The target is a PqqD family protein from Allobranchiibius.

Target sequence (residues cited without a prefix): MQPAYVVPDGVAWVVDEDGGPHGPAVYLTRVRAGLPIALEGPAAQIWDAARSMPEDEITAEVALATGQTPDTVRDSVESFLRELLRRGLLQVREPDQGAVDG

Starting antibody Fv (heavy chain H: and light chain L:, each numbered sequentially): VH: EVQLVESGGGLVQPGGSLRLSCAASGFTLSSYFMNWVRQAPGKGLEWVSYIFPNKDKTYYADSVKGRFTISRDNAKNSLYLQMNSLRAEDTAVYYCARGRRSDFGMKVAGGFDYWGQGTLVTVSS VL: DIVMTQSPLSLPVTPGEPASISCRSSQSLDYDGVDGFLDWYLQKPGQSPQLLIYLLSDRASGVPDRFSGSGSGTDFTLKISRVEAEDVGVYYCMQNFTGLTFGQGTRLEIK

Backbone model:
């Protein structure tokens, strides 16, 4: 299964496994615009799940990583994904256009 | 209560050096992008420098690059600006400013949500 | 560098009336349909600056809803629906599209 989201061209990132008191951090930058961004804690976990998993698995993975139920975190996960899309830090993966017969 | 208190300003001759301090309370300074912003007397605001949360990555305005160094001391919860090779145009009130954090933990260098009261640096020949 | 130009530079306002402050950038602040690279700050007399608006239109904590930010491309506006005496000060826009650059400021005064 392919991930539901991709990191847009022009956004660079790095994971810092020793990102301080909130666990691993993600540092983002737009190569031509904007200030650097740091994601910590639940924000970093949502970011990682979104670019790694199909849409219907993201909430469950975040719930597992945070020790919560999917119902508990669903609204927060969906709200933050919408914010990441609004800010151009994620984009929806376009379907593969390749022909299967051929 | 979040507070930022700058100190270390004063009168210095051109070519001299000065070290500014910013003591933070009410939050962990190393968990935020931290900035220096200056304001020349009777003039507007100019961003000077920022440092990343939890790492030693730093950025500078072109006007100060190579002369100023931003740093922090986590044990003292303090931010510093080392200013070398000072020039008349560096005369300003220097503010310590905290970068904004969103509801979900997204942190940025701008969106300065807390500012200190400033410390005056005068560079005069 | 992106130049930010504010108008007017001085804005006398009667209490209770609306006010509008313009900020123009020397180049578009849109990145492939993404906006939000603009903040507004207020510096009251004798005080440090304070954040009013971030991400173009989002109010900072504790900022009354009579303040609103809008705009796109190169043209941005801060509106105050009803000016109060406590709103006196200098208003700055700041872009964070490329670097961080403030406008020159707009002094709001009660007449």
């Amino acid at each position: 299964m392919q991930p539901a989201y991709v990191v847009p061209d022009g956004v660079a990132w790095v994971v810092d496994e020793d990102g301080g008191p909130h666990g691993p951090a993600v540092y983002l930058t737009r190569v031509r615009a904007g200030l650097p961004i740091a994601l910590e804690g639940p924000a970093a976990q949502i970011w990682d799940a979104a670019r790694s998993m199909p849409e219907d698995e993201i909430t469950a993975e975040v719930a597992l990583a945070t020790g919560q139920t999917p119902d508990t975190v669903r609204d927060s996960v969906e709200s933050f994904l919408r914010e990441l899309l609004r800010r151009g830090l994620l984009q929806v993966r376009e379907p593969d256009q390749g022909a299967v017969d051929g | 209560e979040v507070q930022l208190v700058e100190s270390g300003g004063g009168l210095v001759q051109p070519g001299g050096s000065l070290r500014l301090s910013c003591a933070a309370s009410g939050f962990t300074l190393s968990s935020y992008f931290m900035n220096w912003v200056r304001q020349a007397p009777g003039k507007g605001l100019e961003w000077v420098s920022y440092i990343f949360p939890n790492k030693d990555k730093t950025y500078y305005a072109d006007s100060v690059k190579g002369r100023f160094t931003i740093s922090r001391d986590n044990a003292k919860n303090s931010l510093y600006l080392q200013m070398n090779s000072l020039r008349a145009e560096d005369t300003a009130v220097y503010y310590c400013a905290r970068g904004r954090r969103s509801d979900f933990g997204m942190k940025v260098a701008g969106g300065f949500d807390y500012w200190g009261q400033g410390t005056l640096v005068t560079v005069s020949s | 560098d992106i130049v930010m130009t504010q108008s007017p530079l001085s804005l006398p306002v009667t209490p209770g009336e609306p006010a509008s402050i313009s900020c123009r950038s020397s180049q578009s602040l849109d990145y492939d349909g993404v906006d939000g690279f603009l903040d507004w700050y207020l510096q009251k007399p004798g005080q440090s600056p304070q954040l009013l608006i971030y991400l173009l239109s989002d109010r900072a904590s504790g900022v009354p809803d009579r303040f609103s930010g809008s705009g796109s491309g190169t043209d941005f506006t801060l509106k105050i629906s009803r000016v109060e005496a406590e709103d006196v000060g200098v208003y700055y826009c700041m872009q964070n599209f490329t670097g961080l650059t403030f406008g020159q400021g707009t002094r709001l005064e009660i007449k």

Every structure and every effect on binding described here comes from computation, not experiment.

## Variant 1: H:Tyr50 and L:Phe37

Problem: I'm tempted to drop H:tyrosine 50 to lysine with L:phenylalanine 37 to serine from the panel. Would that mean missing a better binder?

Solution: No, drop it; predicted binding falls sharply. In the starting design, H:Tyr50 rests on the target's Pro36, and L:Phe37 on Arg30 and Gly34. Losing both rings plausibly removes useful packing, but the variant has no reliable pose to confirm this.

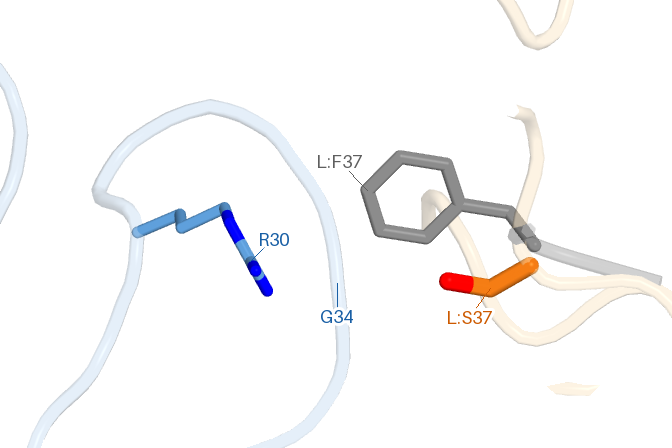
L:phenylalanine 37 to serine, overlaid on the earlier pose near Arg30 and Gly34, with the old side chain gray, the new one orange and target residues blue. Here and below, any dashes link polar atoms that lie close in one sampled model; only those that persist from model to model count as bonds in the text.

## Variant 2: H:Phe104 and H:Ala109

Problem: Estimate whether H:phenylalanine 104 to tyrosine with H:alanine 109 to tryptophan improves, impairs or maintains binding.

Solution: It likely impairs binding severely. These CDR-H3 residues originally lie against Ser76 and Phe80, and against Leu35, respectively. An added hydroxyl or a bulky indole may fit poorly, though without a dependable model neither can be singled out.

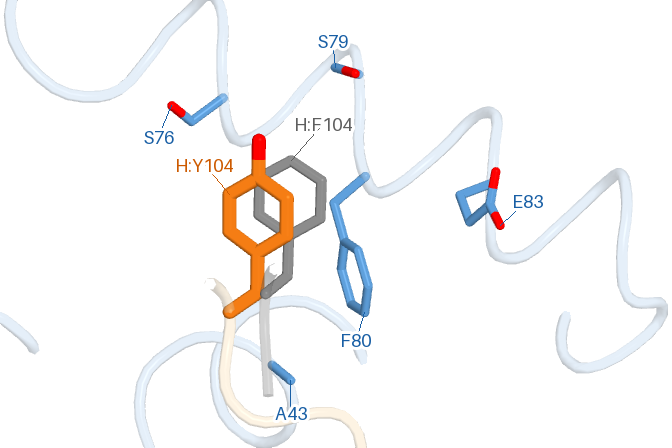
H:phenylalanine 104 to tyrosine near Ser76, Phe80 and Glu83.

## Variant 3: H:Tyr50

Problem: Should H:tyrosine 50 to valine be avoided?

Solution: Yes, predicted binding drops. Valine loses the tyrosine's contact with Pro36 and only grazes Leu35. H:Phe33 also leaves Pro36, although H:Tyr59 picks up both target residues. Valine seems too short to replace a ring lying against proline.

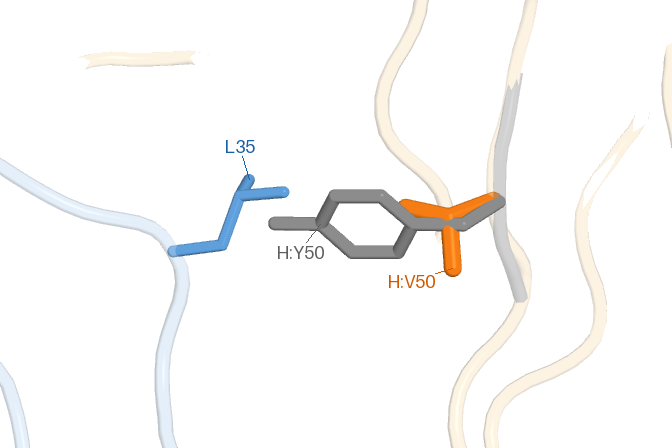
H:tyrosine 50 to valine near Leu35, with the old binder overlaid on the new pose.

## Variant 4: H:Ser31, H:Gly110, L:Asp58 and L:Phe97

Problem: Would I miss a better binder by skipping a variant combining H:serine 31 to glutamine, H:glycine 110 to leucine, L:aspartate 58 to glutamine and L:phenylalanine 97 to leucine?

Solution: No, it is predicted to bind far worse. Beforehand, H:Ser31 has no stable contact and H:Gly110 skims Leu35. L:Asp58 forms a salt bridge with Arg86, while L:Phe97 touches Ala33 and makes a backbone hydrogen bond with Gly34. No trustworthy pose emerges, so the cause stays open.

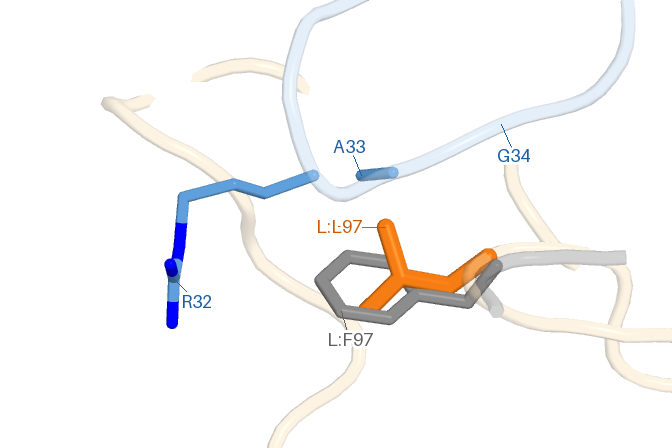
L:phenylalanine 97 to leucine near Arg32, Ala33 and Gly34.

## Variant 5: H:Lys55

Problem: Does H:lysine 55 to arginine improve, impair or maintain binding?

Solution: It likely maintains binding. Both long, positive side chains lie against Tyr27, so this CDR-H2 position appears to accept either. The starting design remains the current lead.

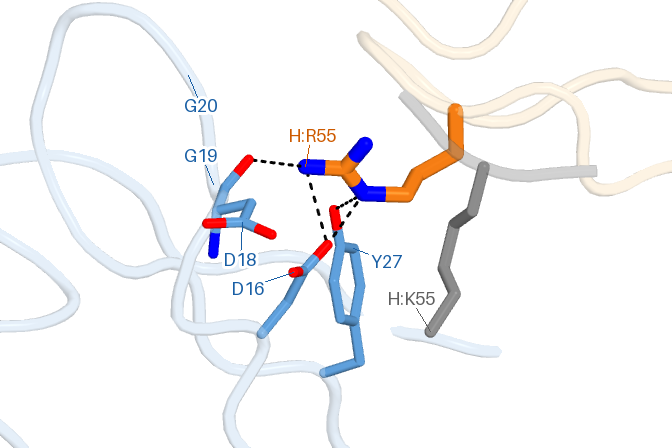
H:lysine 55 to arginine near Asp16 and Tyr27.

## Variant 6: H:Val108 and H:Gly110

Problem: Should H:valine 108 to threonine with H:glycine 110 to alanine be avoided?

Solution: No, the pair boosts predicted binding and becomes the current lead. H:108 shifts from brushing Pro36 and Ile37 to brushing Leu35 and Pro36, while H:110 still skims Leu35. Such faint contacts do not explain the gain. Alanine might stiffen CDR-H3, but neither substitution is tested alone.

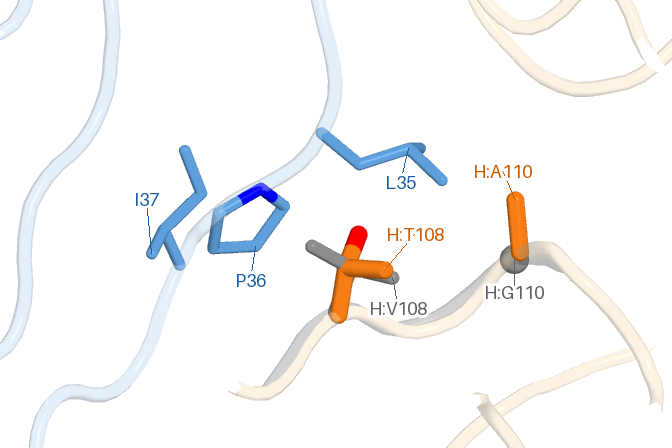
H:valine 108 to threonine and H:glycine 110 to alanine near Leu35, Pro36 and Ile37.

## Variant 7: L:Tyr31

Problem: I'm tempted to drop L:tyrosine 31 to aspartate. Would that mean missing a better binder?

Solution: Yes, keep it; it is predicted to bind better and becomes the current lead. The CDR-L1 tyrosine lies against Arg30, Arg32 and Ala33. Aspartate keeps Ala33 and gains a salt bridge and a backbone hydrogen bond to Arg30. This positive patch apparently prefers an opposite charge to a ring.

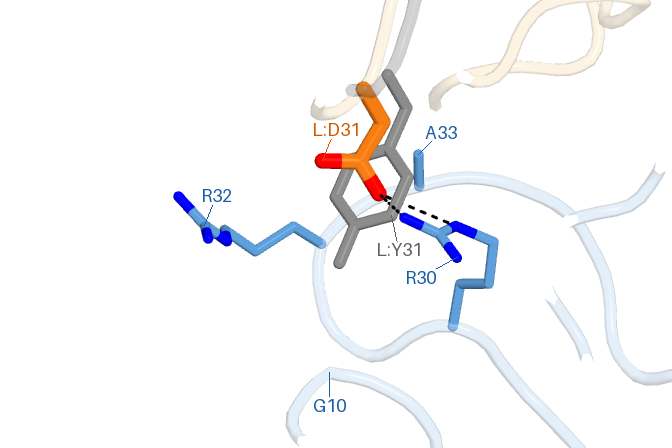
L:tyrosine 31 to aspartate near Arg30, Arg32 and Ala33.

## Variant 8: L:Leu55

Problem: Estimate whether L:leucine 55 to glutamine improves, impairs or maintains binding.

Solution: It likely maintains binding, so the current lead stays. Glutamine preserves this CDR-L2 residue's backbone hydrogen bond to Arg86 and packing on Arg87, and adds hydrogen bonds to Glu83 and Arg87. These may merely replace bonds to water.

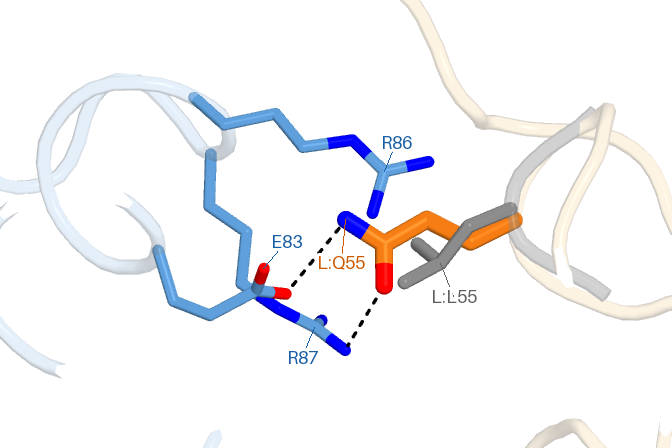
L:leucine 55 to glutamine near Glu83, Arg86 and Arg87.

## Variant 9: H:Gly105 and L:Asp31

Problem: Should H:glycine 105 to leucine with L:aspartate 31 to phenylalanine be avoided?

Solution: Yes, expected binding declines. H:Leu105 retains the backbone bond with Glu40 and adds packing on His22, Glu40 and Pro42. L:Phe31 still touches Ala33 but gives up both polar links to Arg30. Given variant 7, that loss is a reasonable suspect, though the leucine may contribute.

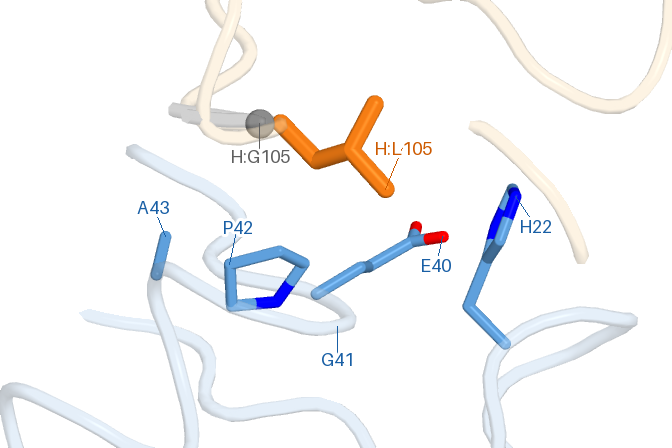
H:glycine 105 to leucine near His22, Glu40 and Pro42.

## Variant 10: CDR-H2 and L:Asp31

Problem: Would I miss a better binder by dropping the combination of H:tyrosine 50 to histidine, H:proline 53 to leucine, H:asparagine 54 to aspartate and L:aspartate 31 to leucine?

Solution: No, predicted binding is far weaker. H:His50 loses a light touch on Pro36. H:Leu53 settles against Tyr27, while H:Phe52 and H:Lys55 lose it. H:Asp54 brings negative charge near Asp16, and L:Leu31 trades the Arg30 salt bridge for packing on Arg32. Poorer charge matching on both chains may be part of the cost.

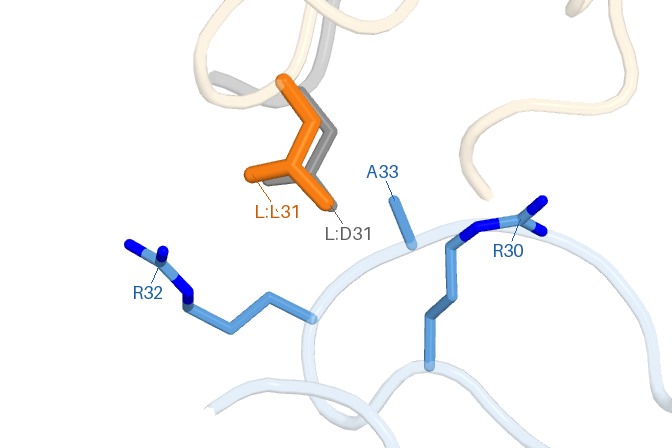
L:aspartate 31 to leucine near Arg30, Arg32 and Ala33.

## Variant 11: H:Phe104 and L:Gly99

Problem: Does H:phenylalanine 104 to methionine with L:glycine 99 to threonine improve, impair or maintain binding?

Solution: It likely maintains binding and is not carried forward. Methionine preserves the packing on Ser76 and Phe80 and the backbone bond with Ala43, suggesting that a flexible hydrophobic chain can replace the ring. L:99 hardly reaches Leu35 either way.

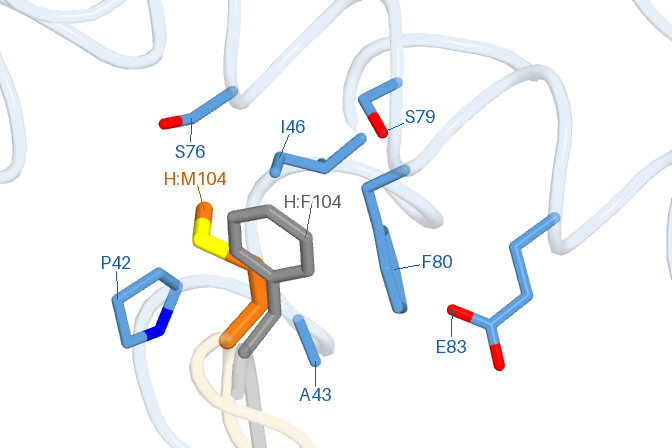
H:phenylalanine 104 to methionine near Ala43, Ser76 and Phe80.

## Variant 12: H:Asn54, H:Lys107 and CDR-L3

Problem: Should the combination of H:asparagine 54 to serine, H:lysine 107 to proline, L:asparagine 96 to phenylalanine and L:threonine 98 to aspartate be avoided?

Solution: Yes, modelled binding drops steeply. H:Pro107 keeps a backbone bond with Ala38 but loses the Glu40 salt bridge, and H:Ser54, like asparagine, only brushes Glu40. L:96 still meets Leu35, and L:98 has no lasting contact. Proline might strain the loop, but the contacts identify no single cause.

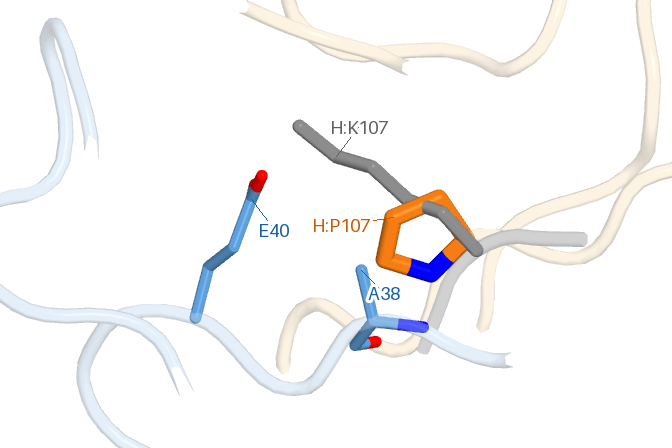
H:lysine 107 to proline near Ala38 and Glu40.

## Variant 13: L:Leu55 and L:Asn96

Problem: I'm tempted to drop L:leucine 55 to arginine with L:asparagine 96 to aspartate. Would that mean missing a better binder?

Solution: No, it is predicted to bind about the same, and the current lead stays. L:Arg55 still lies against Arg87 but loses the backbone bond to Arg86 and puts positive charge near both. L:96 keeps its Leu35 contact. The contacts leave unexplained why the like charges cost so little.

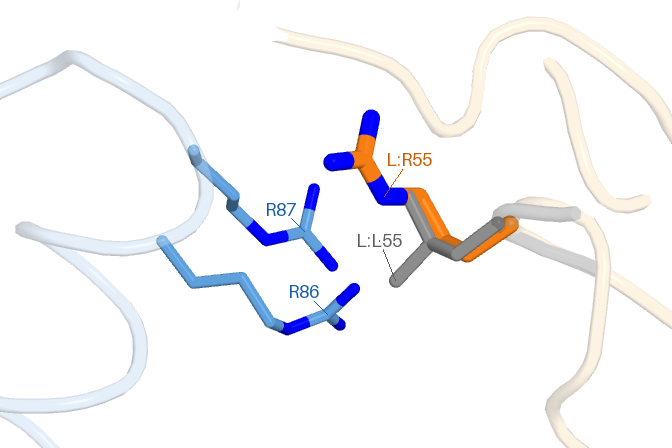
L:leucine 55 to arginine near Arg86 and Arg87.

## Variant 14: H:Ser31, H:Asn54, H:Phe104 and H:Lys107

Problem: Estimate the combined effect on binding of H:serine 31 to aspartate, H:asparagine 54 to arginine, H:phenylalanine 104 to methionine and H:lysine 107 to alanine.

Solution: Binding likely improves, and all four enter the current lead. H:Ala107 keeps the backbone bond with Ala38 but surrenders the Glu40 salt bridge. H:Arg54 forms its own bridge to Glu40, which asparagine only brushed, and packs on Pro21. H:Met104 preserves the phenylalanine's contacts, while H:Asp31 adds a like charge near Glu40. Relocating the bridge may help, but no variant isolates that change.

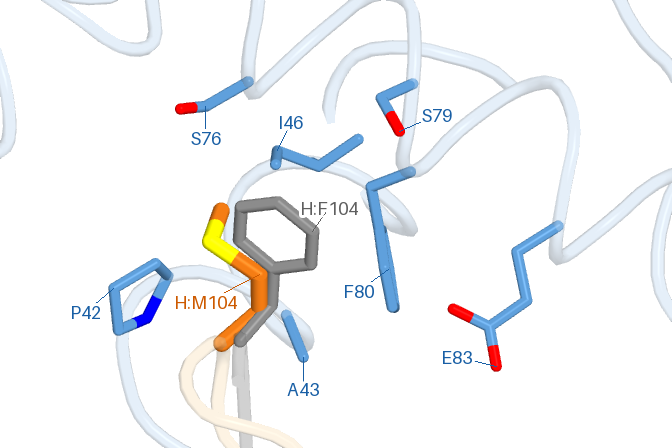
H:phenylalanine 104 to methionine near Ala43, Ser76 and Phe80.

## Variant 15: L:Asp58

Problem: Should L:aspartate 58 to glutamate be avoided?

Solution: Not necessarily; it is predicted to be neutral, and the current lead is unchanged. The longer side chain loses the Arg86 salt bridge, but L:Asp35 forms one instead, which may compensate.

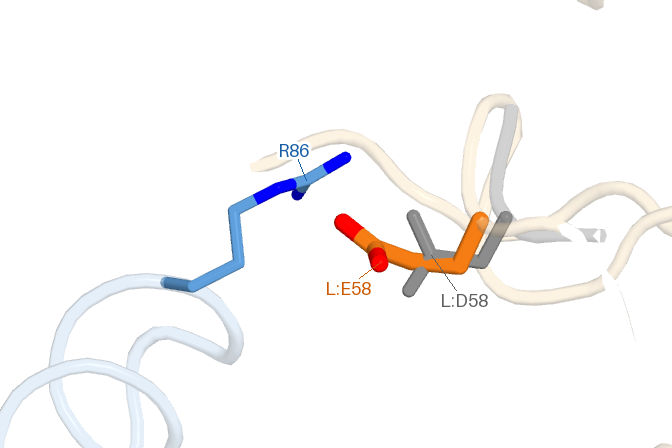
L:aspartate 58 to glutamate near Arg86.

## Variant 16: H:Arg54 and CDR-H3

Problem: Would I miss a better binder by skipping the combination of H:arginine 54 to glutamate, H:glycine 105 to valine, H:threonine 108 to tyrosine and H:alanine 109 to isoleucine?

Solution: No, predicted binding is much worse. H:Glu54 turns the Glu40 salt bridge into a meeting of like charges, and H:Arg101 loses its bridge there too. The enlarged H:105, H:108 and H:109 gain packing on Glu40, Ile37 and the Leu35–Pro36 pair, respectively, but H:Met106 loses Arg87. Repulsion, crowding or both could be responsible.

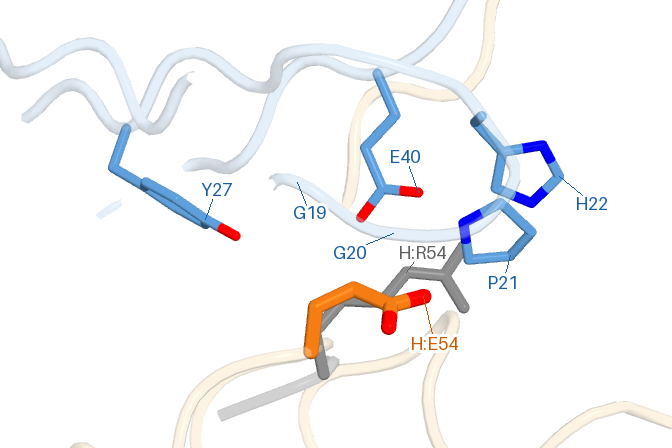
H:arginine 54 to glutamate near Pro21 and Glu40.

## What the target wants

The best design overall is variant 14, which carries forward the substitutions from variants 6 and 7. It has a confidently modelled interface and is predicted to bind far better than the starting design.

Final sequence: VH: EVQLVESGGGLVQPGGSLRLSCAASGFTLSDYFMNWVRQAPGKGLEWVSYIFPRKDKTYYADSVKGRFTISRDNAKNSLYLQMNSLRAEDTAVYYCARGRRSDMGMATAAGFDYWGQGTLVTVSS VL: DIVMTQSPLSLPVTPGEPASISCRSSQSLDDDGVDGFLDWYLQKPGQSPQLLIYLLSDRASGVPDRFSGSGSGTDFTLKISRVEAEDVGVYYCMQNFTGLTFGQGTRLEIK

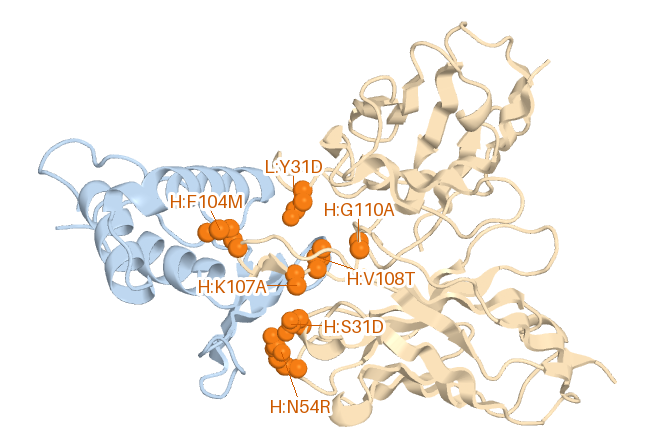
The whole final complex, with the target pale blue, the binder pale orange and side chains that differ from the start as orange spheres.

The predictions favor a CDR-H3 whose backbone pairs with Ala38, Glu40 and Ala43 through H:107, H:105 and H:104. Methionine or phenylalanine suits H:104 against Phe80, and H:Met106, never varied, nestles among Ile37, Leu39, Phe80 and Leu84. Aromatic residues H:Phe33, H:Tyr50 and H:Phe52 cover Pro36, while L:Phe37 and L:Phe97 meet Ala33 and Gly34.

Around this core, the predictions favor complementary charges: aspartate at L:31 for Arg30 and Arg32, an acidic partner for Arg86, and positive residues at H:54 and H:101 for Glu40. H:55 accepts lysine or arginine, and L:55 is permissive.

They disfavor shrinking H:Tyr50 to valine. Hydrophobic replacements for L:Asp31, acids at H:54 and large side chains at H:105 or H:108–110 also appear best avoided, though that evidence comes only from combined substitutions.